Designing a minibinder against holo-[acyl-carrier-protein] synthase

The target, holo-[acyl-carrier-protein] synthase from Eisenbacteria bacterium: MAIRGIGVDVVKVDRLVDSLERFGKRLENRLFTEAELDYCRRHMNPIPHLAARFAAKEAAFKAIGTGLSAGVGWKQAEVIQPGGQQPRLEFHGAALERFRALGGQHTHVSITHDGGLAIACVVIES

The starting design, a minibinder of 74 residues: RTRREKELAAAKARAEAYVKRLIEELEEEGDEEGIEEAKEDLEIFYFLVERALDDVDESNYPATVESIFKNVFQ

A model of the two together, with the target as the first chain:
């Protein structure tokens, strides 16, 4: 019933676009789970949705206080959005261990994109 | 230079040295597709490491660089 962590992150969509167009699946497969890729690819333009998930992952790693250190990797924070409902964020692996060590029980994520930016906020609650 | 700039320079130099050795091996094998992939992986490393160091405290720079290096090159 207390906030255990907060993270916010901003991604310039055009910079991510440049990298994704240059490196394709090699970059996508390092950053995103298959479920995340499948969801984003259902859209006519998947790029803003991928950028939003990238921002959400970075916000999540700030919220648990590690960044990408201590064995934490990009796929260990996963955005899940079934049926176009409100997105959820799940931790896996080392990120999950840190979430639990922090006393986390609930995650909250909010995502938006506008004006060439993708923004995400993650809150961890006990 | 800031601590971030020093860490980035060192991380990039390490990745560049690694990729140079890898390319030399791939050239001996005649693996042109592998050479292009190694060059792309170096550019991916630049993108990821720059982003990652913006997100962490200076005390976590070495561990963060190691995580990115493993993610890209392993």
């Amino acid at each position: 019933m207390a906030i255990r962590g907060i993270g916010v992150d901003v991604v310039k969509v055009d910079r991510l676009v440049d990298s994704l167009e240059r490196f394709g699946k090699r970059l996508e497969n390092r950053l995103f789970t298959e479920a995340e890729l499948d969801y984003c690819r259902r859209h006519m333009n998947p790029i803003p949705h991928l950028a939003a998930r990238f921002a959400a992952k970075e916000a999540a790693f700030k919220a648990i206080g590690t960044g990408l250190s201590a064995g934490v990797g990009w796929k260990q924070a996963e955005v899940i959005q079934p049926g176009g409902q409100q997105p959820r964020l799940e931790f896996h692996g080392a990120a999950l261990e840190r979430f639990r060590a922090l006393g986390g029980q609930h995650t909250h994520v909010s995502i938006t994109h506008d004006g060439g930016l993708a923004i995400a906020c993650v809150v961890i609650e006990s | 230079r800031t601590r971030r700039e020093k860490e980035l320079a060192a991380a990039k130099a390490r990745a560049e040295a690694y990729v140079k050795r890898l390319i030399e091996e791939l050239e001996e094998e005649g693996d042109e597709e592998g050479i292009e992939e190694a060059k792309e992986d170096l550019e991916i490393f630049y993108f990821l490491v720059e982003r990652a160091l913006d997100d962490v405290d200076e005390s976590n720079y070495p561990a963060t660089v190691e995580s990115i290096f493993k993610n890209v090159f392993q």

The target site combined a hydrophobic surface (Leu16, Phe23, Leu27, Leu31, Phe54, Trp74) with basic residues (Arg15, Arg22, Arg26, Arg30), a mixed-charge patch (Asp9, Glu58, Lys62) and a loop running from Thr66 to Gly73. The binder's second helix laid Ile44, Phe47 and Leu48 on the hydrophobic surface, with charged residues on either side, while its third helix met the loop and target Arg30.

Structures and outcomes alike were predicted by computer, and no binding was measured. Each mutant was made from, and compared with, the best design so far, called the baseline.

1. Glu43 to Gln was expected to leave binding about as it was. Both side chains, on the binder's second helix, rested against target Phe23, which suggested that the negative charge mattered little there. The starting design remained the baseline.

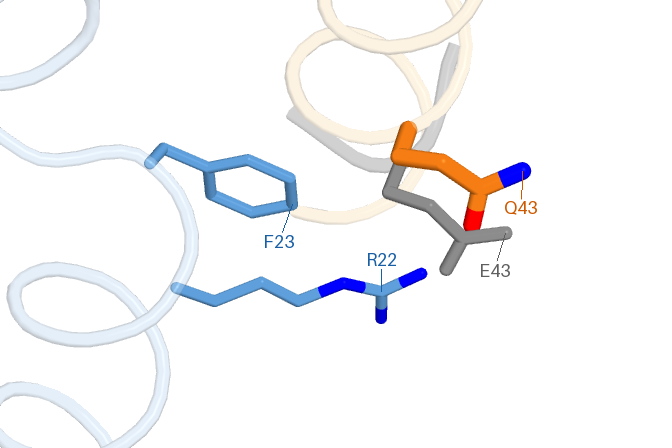
Glu43 to Gln, with the old side chain in gray, the new one in orange, and target Arg22 and Phe23 in blue. Dashes in these pictures mark polar contacts in a single prediction; the description keeps to bonds found in a majority of the models.

2. Two replacements were made in the second helix, Phe47 to Trp and Arg51 to Ser, and the predicted outcome was essentially no change. Phe47 had touched target Leu16, whereas Trp also reached Arg15, Leu27, Leu31 and Phe54 and hydrogen-bonded to Ser19. Ser51 gave up the arginine's salt bridges to target Asp9 and Glu58 and its hydrogen bond to the Val10 backbone. The effects may have cancelled, or both may have been small. Neither replacement was kept.

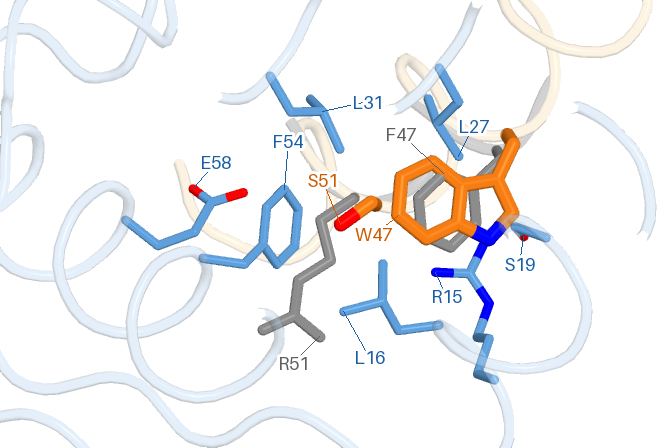
Phe47 to Trp and Arg51 to Ser, with target Arg15, Leu16, Ser19, Leu27, Leu31, Phe54 and Glu58.

3. The binder was altered by Asp55 to Arg and Asn71 to Val, and its modelled grip tightened. At the end of the second helix, Asp55 had paired with target Lys62 but sat near the acidic Asp9 and Glu58. Arg reversed this arrangement, bridging to Asp9 while lying near Lys62. On the third helix, Val71 packed against target Arg30 and Trp74, which Asn had only grazed. Better charge matching, added nonpolar contact or both could explain the gain, and both replacements entered the baseline.

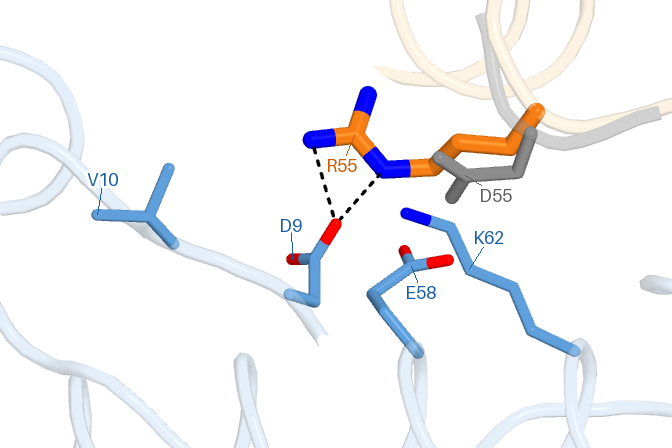
Asp55 to Arg, with target Asp9, Val10, Glu58 and Lys62.

4. Given Arg55 to Gln and Ser67 to Asp, the binder was predicted to bind far worse. In the baseline, Arg55 bridged to target Asp9, and Ser67 hydrogen-bonded to the backbone of target Leu68 and Gly71. The mutant could not be placed reliably, so its contacts were unknown. Gln lacks the positive charge and Asp lacks a donor hydroxyl, and either loss could have mattered. The baseline stood.

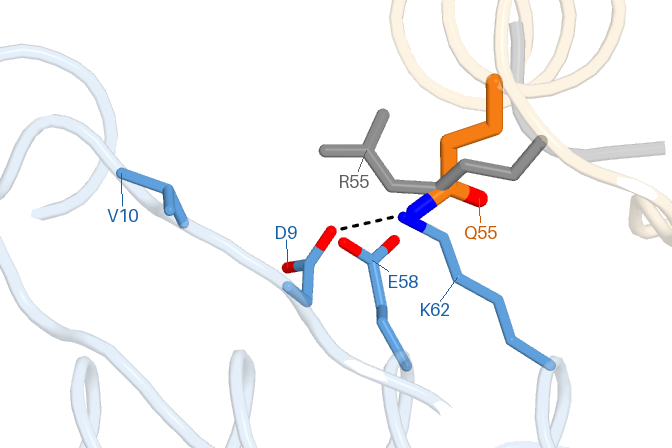
Arg55 to Gln, with target Asp9, Val10, Glu58 and Lys62.

5. Against the baseline, Glu37 to Asn with Glu40 to Asp was predicted to make a better binder. Both shortened side chains on the second helix. Asn37 still touched target Arg26, though without the salt bridge, and Asp40 stayed against target Phe23. Farther along, binder Arg51 regained a salt bridge to target Glu58. The local contacts did not explain the gain, but both replacements were carried forward.

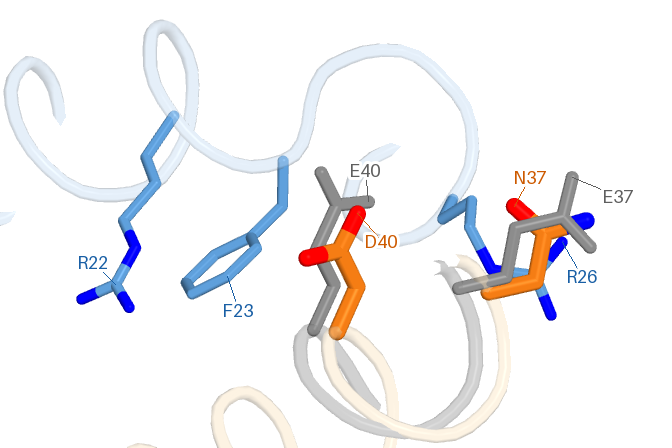
Glu37 to Asn and Glu40 to Asp, with target Arg22, Phe23 and Arg26.

6. The mutant with Phe47 to Lys and Val72 to Asp seemed, in the prediction, to bind far less strongly than the baseline. Phe47 had lain against target Ser19, and the backbone of binder Val72 had hydrogen-bonded to target Arg30. No trustworthy complex emerged. Putting charges in place of hydrophobic side chains may have harmed the interface or the binder's own fold, and the pair was discarded.

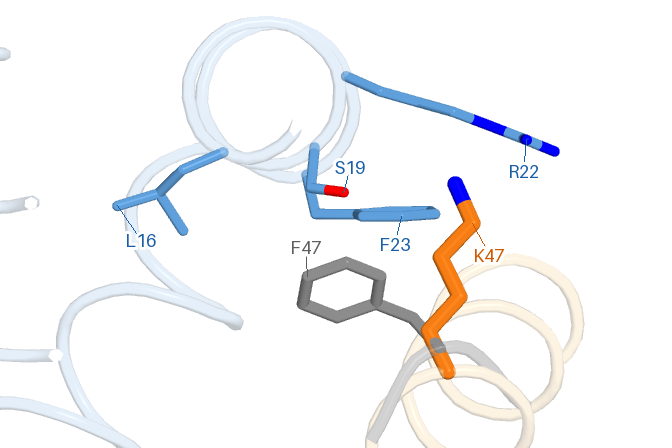
Phe47 to Lys, laid onto the earlier design's pose, with target Leu16, Ser19, Arg22 and Phe23.

7. Arg51 to Trp with Ala63 to Ser was expected to leave binding much the same. Trp traded the salt bridges to target Asp9 and Glu58 for packing on Val11 and Arg15, while still touching Phe54. Ala63 had rested on target Ser69, whereas Ser hydrogen-bonded to the backbone of target Ala70. For a second time the Arg51 salt bridges were lost without net cost, hinting that they were dispensable. The baseline did not change.

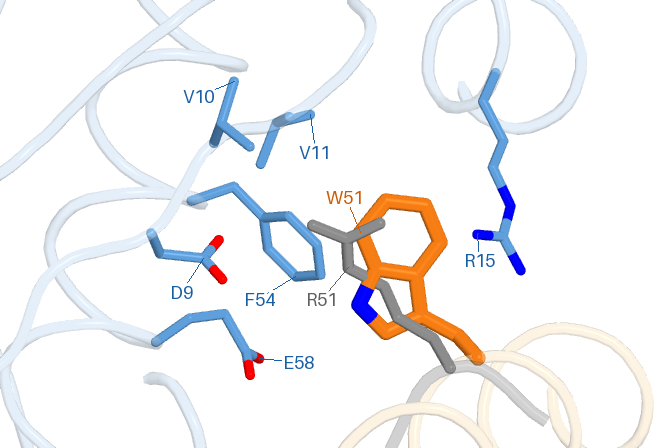
Arg51 to Trp, with target Asp9, Val10, Val11, Arg15, Phe54 and Glu58.

8. A single replacement was made, Asp41 to Glu, and the computed outcome was a steep decline in binding. From the second helix, Asp41 had formed salt bridges with both Arg26 and Arg30 of the target, but Glu kept only the one to Arg26. Binder Ile44, Phe47 and Leu48 also lost some packing. Since the charge was the same, the extra methylene probably misplaced the carboxylate. Asp41 stayed.

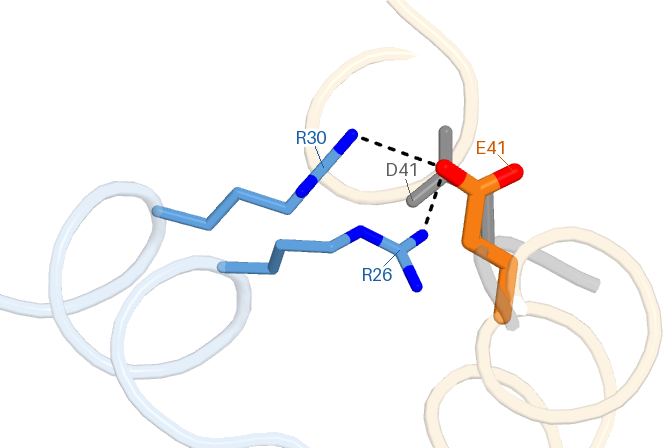
Asp41 to Glu, with target Arg26 and Arg30.

9. The binder was altered by Ala52 to Leu and Thr64 to Leu, and its predicted grip loosened greatly. Ala52, on the second helix, and Thr64, on the third, had only brushed the target loop around Leu68. The mutant had no dependable placement. Light contact need not mean spare room, and the leucines may have crowded that loop or the binder's own helices. Neither was adopted.

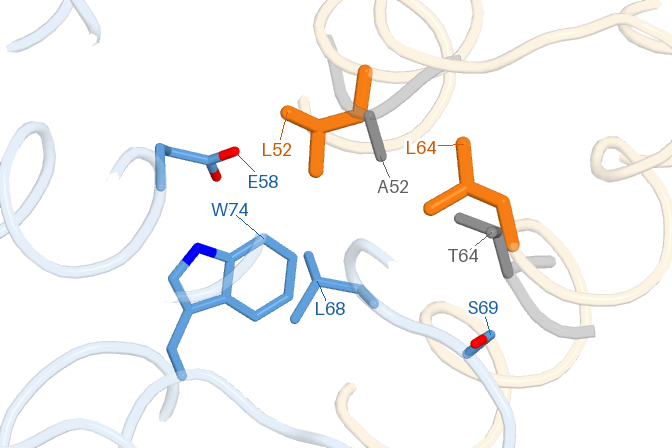
Ala52 to Leu and Thr64 to Leu, with target Glu58, Leu68, Ser69 and Trp74.

10. Given Ile44 to Gly and Arg51 to Ile, the binder was expected to bind far worse. Ile44 had nestled against target Phe23, Arg26 and Leu27, whereas Gly scarcely reached Phe23. Ile51 touched target Arg15 and Phe54 but lost the arginine's polar contacts. Because other mutants had tolerated losing Arg51, the likelier cause was glycine, which removes packing and tends to destabilize helices. The baseline was retained.

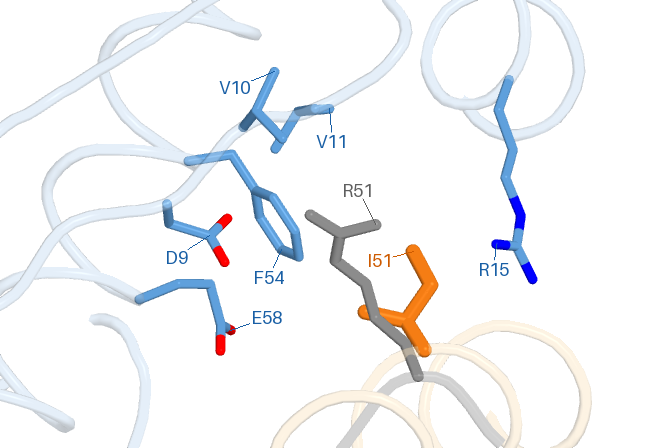
Arg51 to Ile, with target Asp9, Val10, Val11, Arg15, Phe54 and Glu58.

11. Against the baseline, Leu48 to Met with Val72 to Ala was predicted to make a poorer binder. Met48 kept the leucine's contact with target Trp74 but exchanged Leu27 for Arg30. Ala72 preserved the backbone hydrogen bond to target Arg30, while binder Val71 came away from Trp74. A poorer hydrophobic fit was a plausible cause, though the replacements were not separated. Both were dropped.

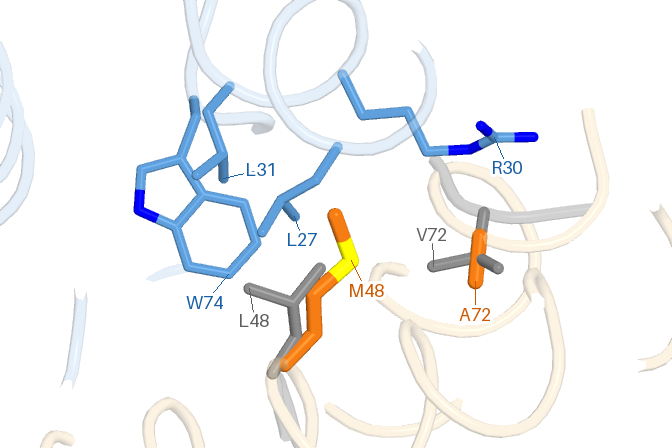
Leu48 to Met and Val72 to Ala, with target Leu27, Arg30, Leu31 and Trp74.

12. The mutant with Asp41 to Glu and Ile68 to Phe was modelled as binding far less strongly than the baseline. Asp41 had held target Arg26 and Arg30, and Ile68, on the third helix, had touched target Leu68 and Trp74. The new complex was too uncertain to interpret. Glu41 had already been very costly alone, so little could be learned about Phe68, and neither was kept.

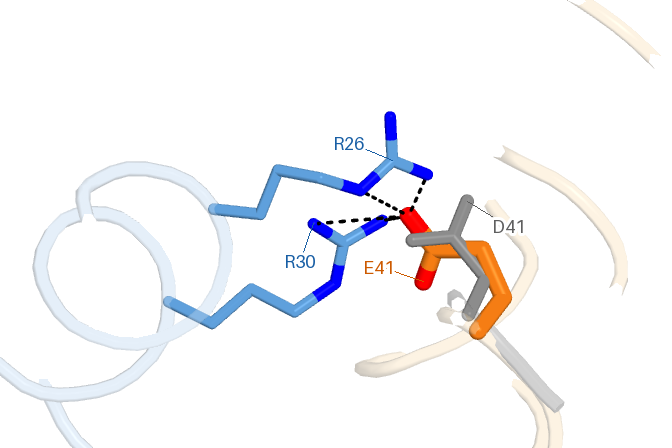
Asp41 to Glu, with target Arg26 and Arg30.

13. Asp41 to Lys with Arg55 to Asn was expected to weaken binding severely. No reliable bound structure resulted. In the baseline arrangement, Lys41 would have faced target Arg26 and Arg30 with a like charge, and neutral Asn55 could not have kept the salt bridge to target Asp9. Lost charge complementarity was a reasonable inference, and the baseline stood.

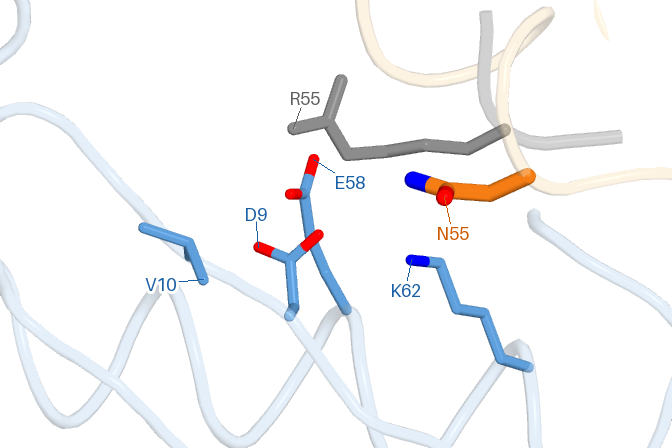
Arg55 to Asn, with target Asp9, Val10, Glu58 and Lys62.

14. Two replacements were made, Asp40 to Glu and Ile68 to Leu, and the predicted outcome was a large decline in binding. Glu40 stayed on target Phe23 and added a salt bridge to Arg26. The binder's new leucine kept target Trp74 but lost target Leu68. Binder Leu48 also left target Leu27, and binder Val71 left target Arg30. Disturbed packing may have outweighed the added salt bridge. The pair was set aside.

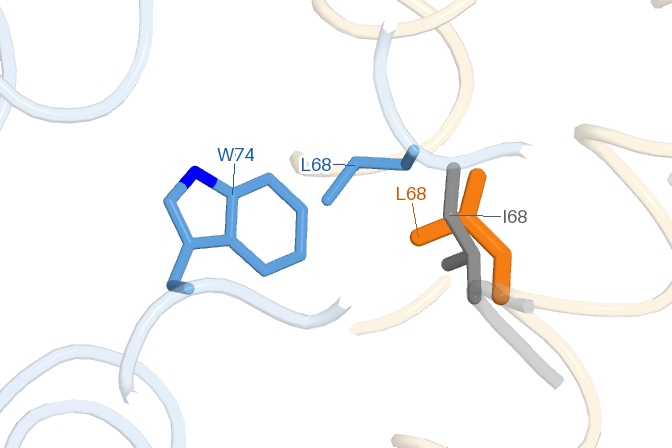
Binder Ile68 to Leu, with target Leu68 and Trp74.

15. The binder was altered by Ile68 to Val alone, and its computed grip tightened. Ile had packed against target Leu68 and Trp74, whereas Val only skimmed Trp74. Binder Arg51 also lost its hydrogen bond to the backbone of target Val10. These contacts did not explain the gain, although a smaller, still beta-branched side chain may have let its neighbours settle better. Val68 joined the baseline.

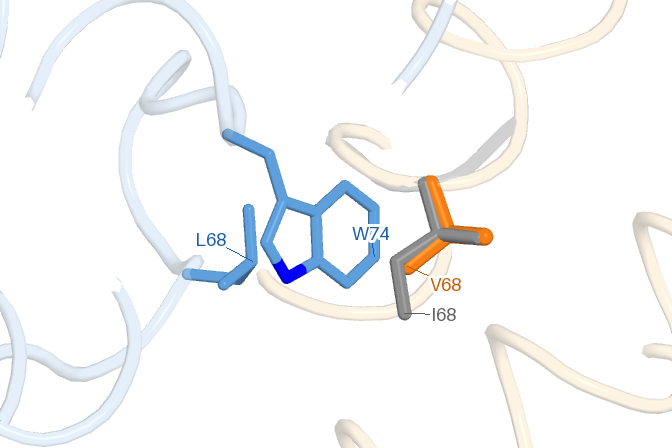
Binder Ile68 to Val, with target Leu68 and Trp74.

16. Given Arg1 to Met and Arg51 to Ser, the binder was predicted to bind better. Its first residue made no lasting target contact in either form. Ser51 surrendered the salt bridge to target Asp9 and most contact with Phe54, but binder Phe47 now packed against target Arg15 and Leu16, and binder Glu50 bridged to Arg15. Removing a bulky positive residue may have helped these neighbours engage. However, Ser51 had brought no gain alongside Trp47 in the starting design, so context or Met1 could also have mattered. Both replacements were kept.

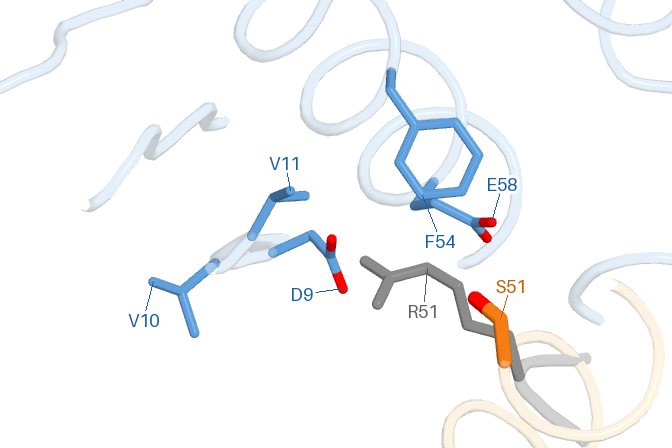
Arg51 to Ser, with target Asp9, Val10, Val11, Phe54 and Glu58.

17. Against the baseline, Ile44 to Leu was predicted to make a far poorer binder. Leu kept the contacts with target Phe23, Arg26 and Leu27 and even added Arg30. Hydrogen bonds shifted elsewhere: some formed, while those from binder Arg55 and Thor64 to the backbone of target Val10 and Leu68, respectively, disappeared. The local contacts gave no explanation, but the different branching may have changed how the whole binder sat. Ile44 stayed.

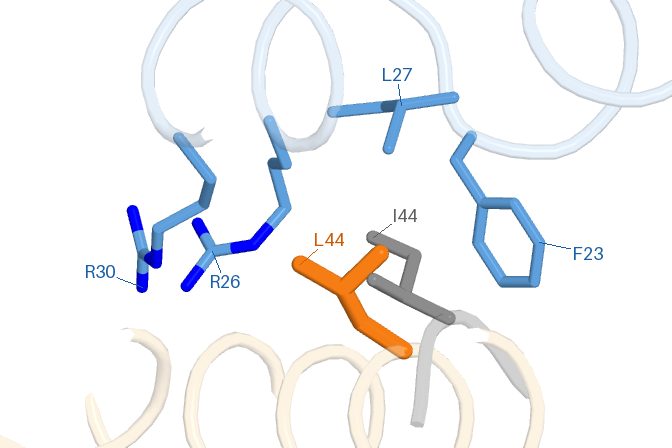
Ile44 to Leu, with target Phe23, Arg26, Leu27 and Arg30.

The best design overall was mutant 16: MTRREKELAAAKARAEAYVKRLIEELEEEGDEEGIENAKDDLEIFYFLVESALDRVDESNYPATVESVFKVVFQ

It carried Arg1 to Met, Glu37 to Asn, Glu40 to Asp, Arg51 to Ser, Asp55 to Arg, Ile68 to Val and Asn71 to Val. Its interface was modelled with confidence, and it was predicted to bind far better than the starting design.

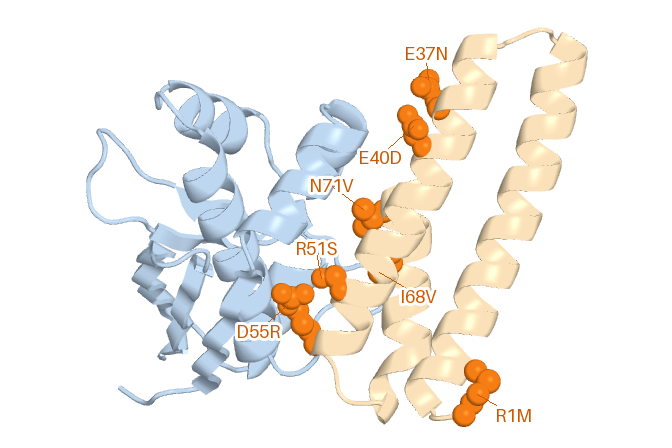
The final complex, with the target in pale blue, the binder in pale orange and the side chains that differ from the start as orange spheres.

On the binder's second helix, the predictions favored hydrophobic residues flanked by matched charges. Ile44 lay on target Phe23 and Leu27, Phe47 on target Leu16, and Leu48 on target Leu27, Leu31 and Trp74. On one side, the short Asp41 joined target Arg26 and Arg30. On the other, Glu50 met target Arg15 and Arg55 met target Asp9. Short polar residues at binder positions 37 and 40 were favored as a pair, and position 51 did not need a salt bridge.

On the third helix, the favored design had valines at 68 and 71, the latter against target Arg30 and Trp74. It also kept the small residues Ala63, Thr64 and Ser67, which hydrogen-bonded to the backbone of the target loop.

The clearest things to avoid were Glu at binder position 41 and Leu at 44, each a conservative replacement with a large predicted cost of its own. Paired replacements argued less directly against Lys at 41, Gly at 44, charges at 47 and 72, neutral amides at 55, and added bulk at 52 and 64. Across the site, the predictions appeared to favor side chains of suitable length and shape over those that simply made more contacts.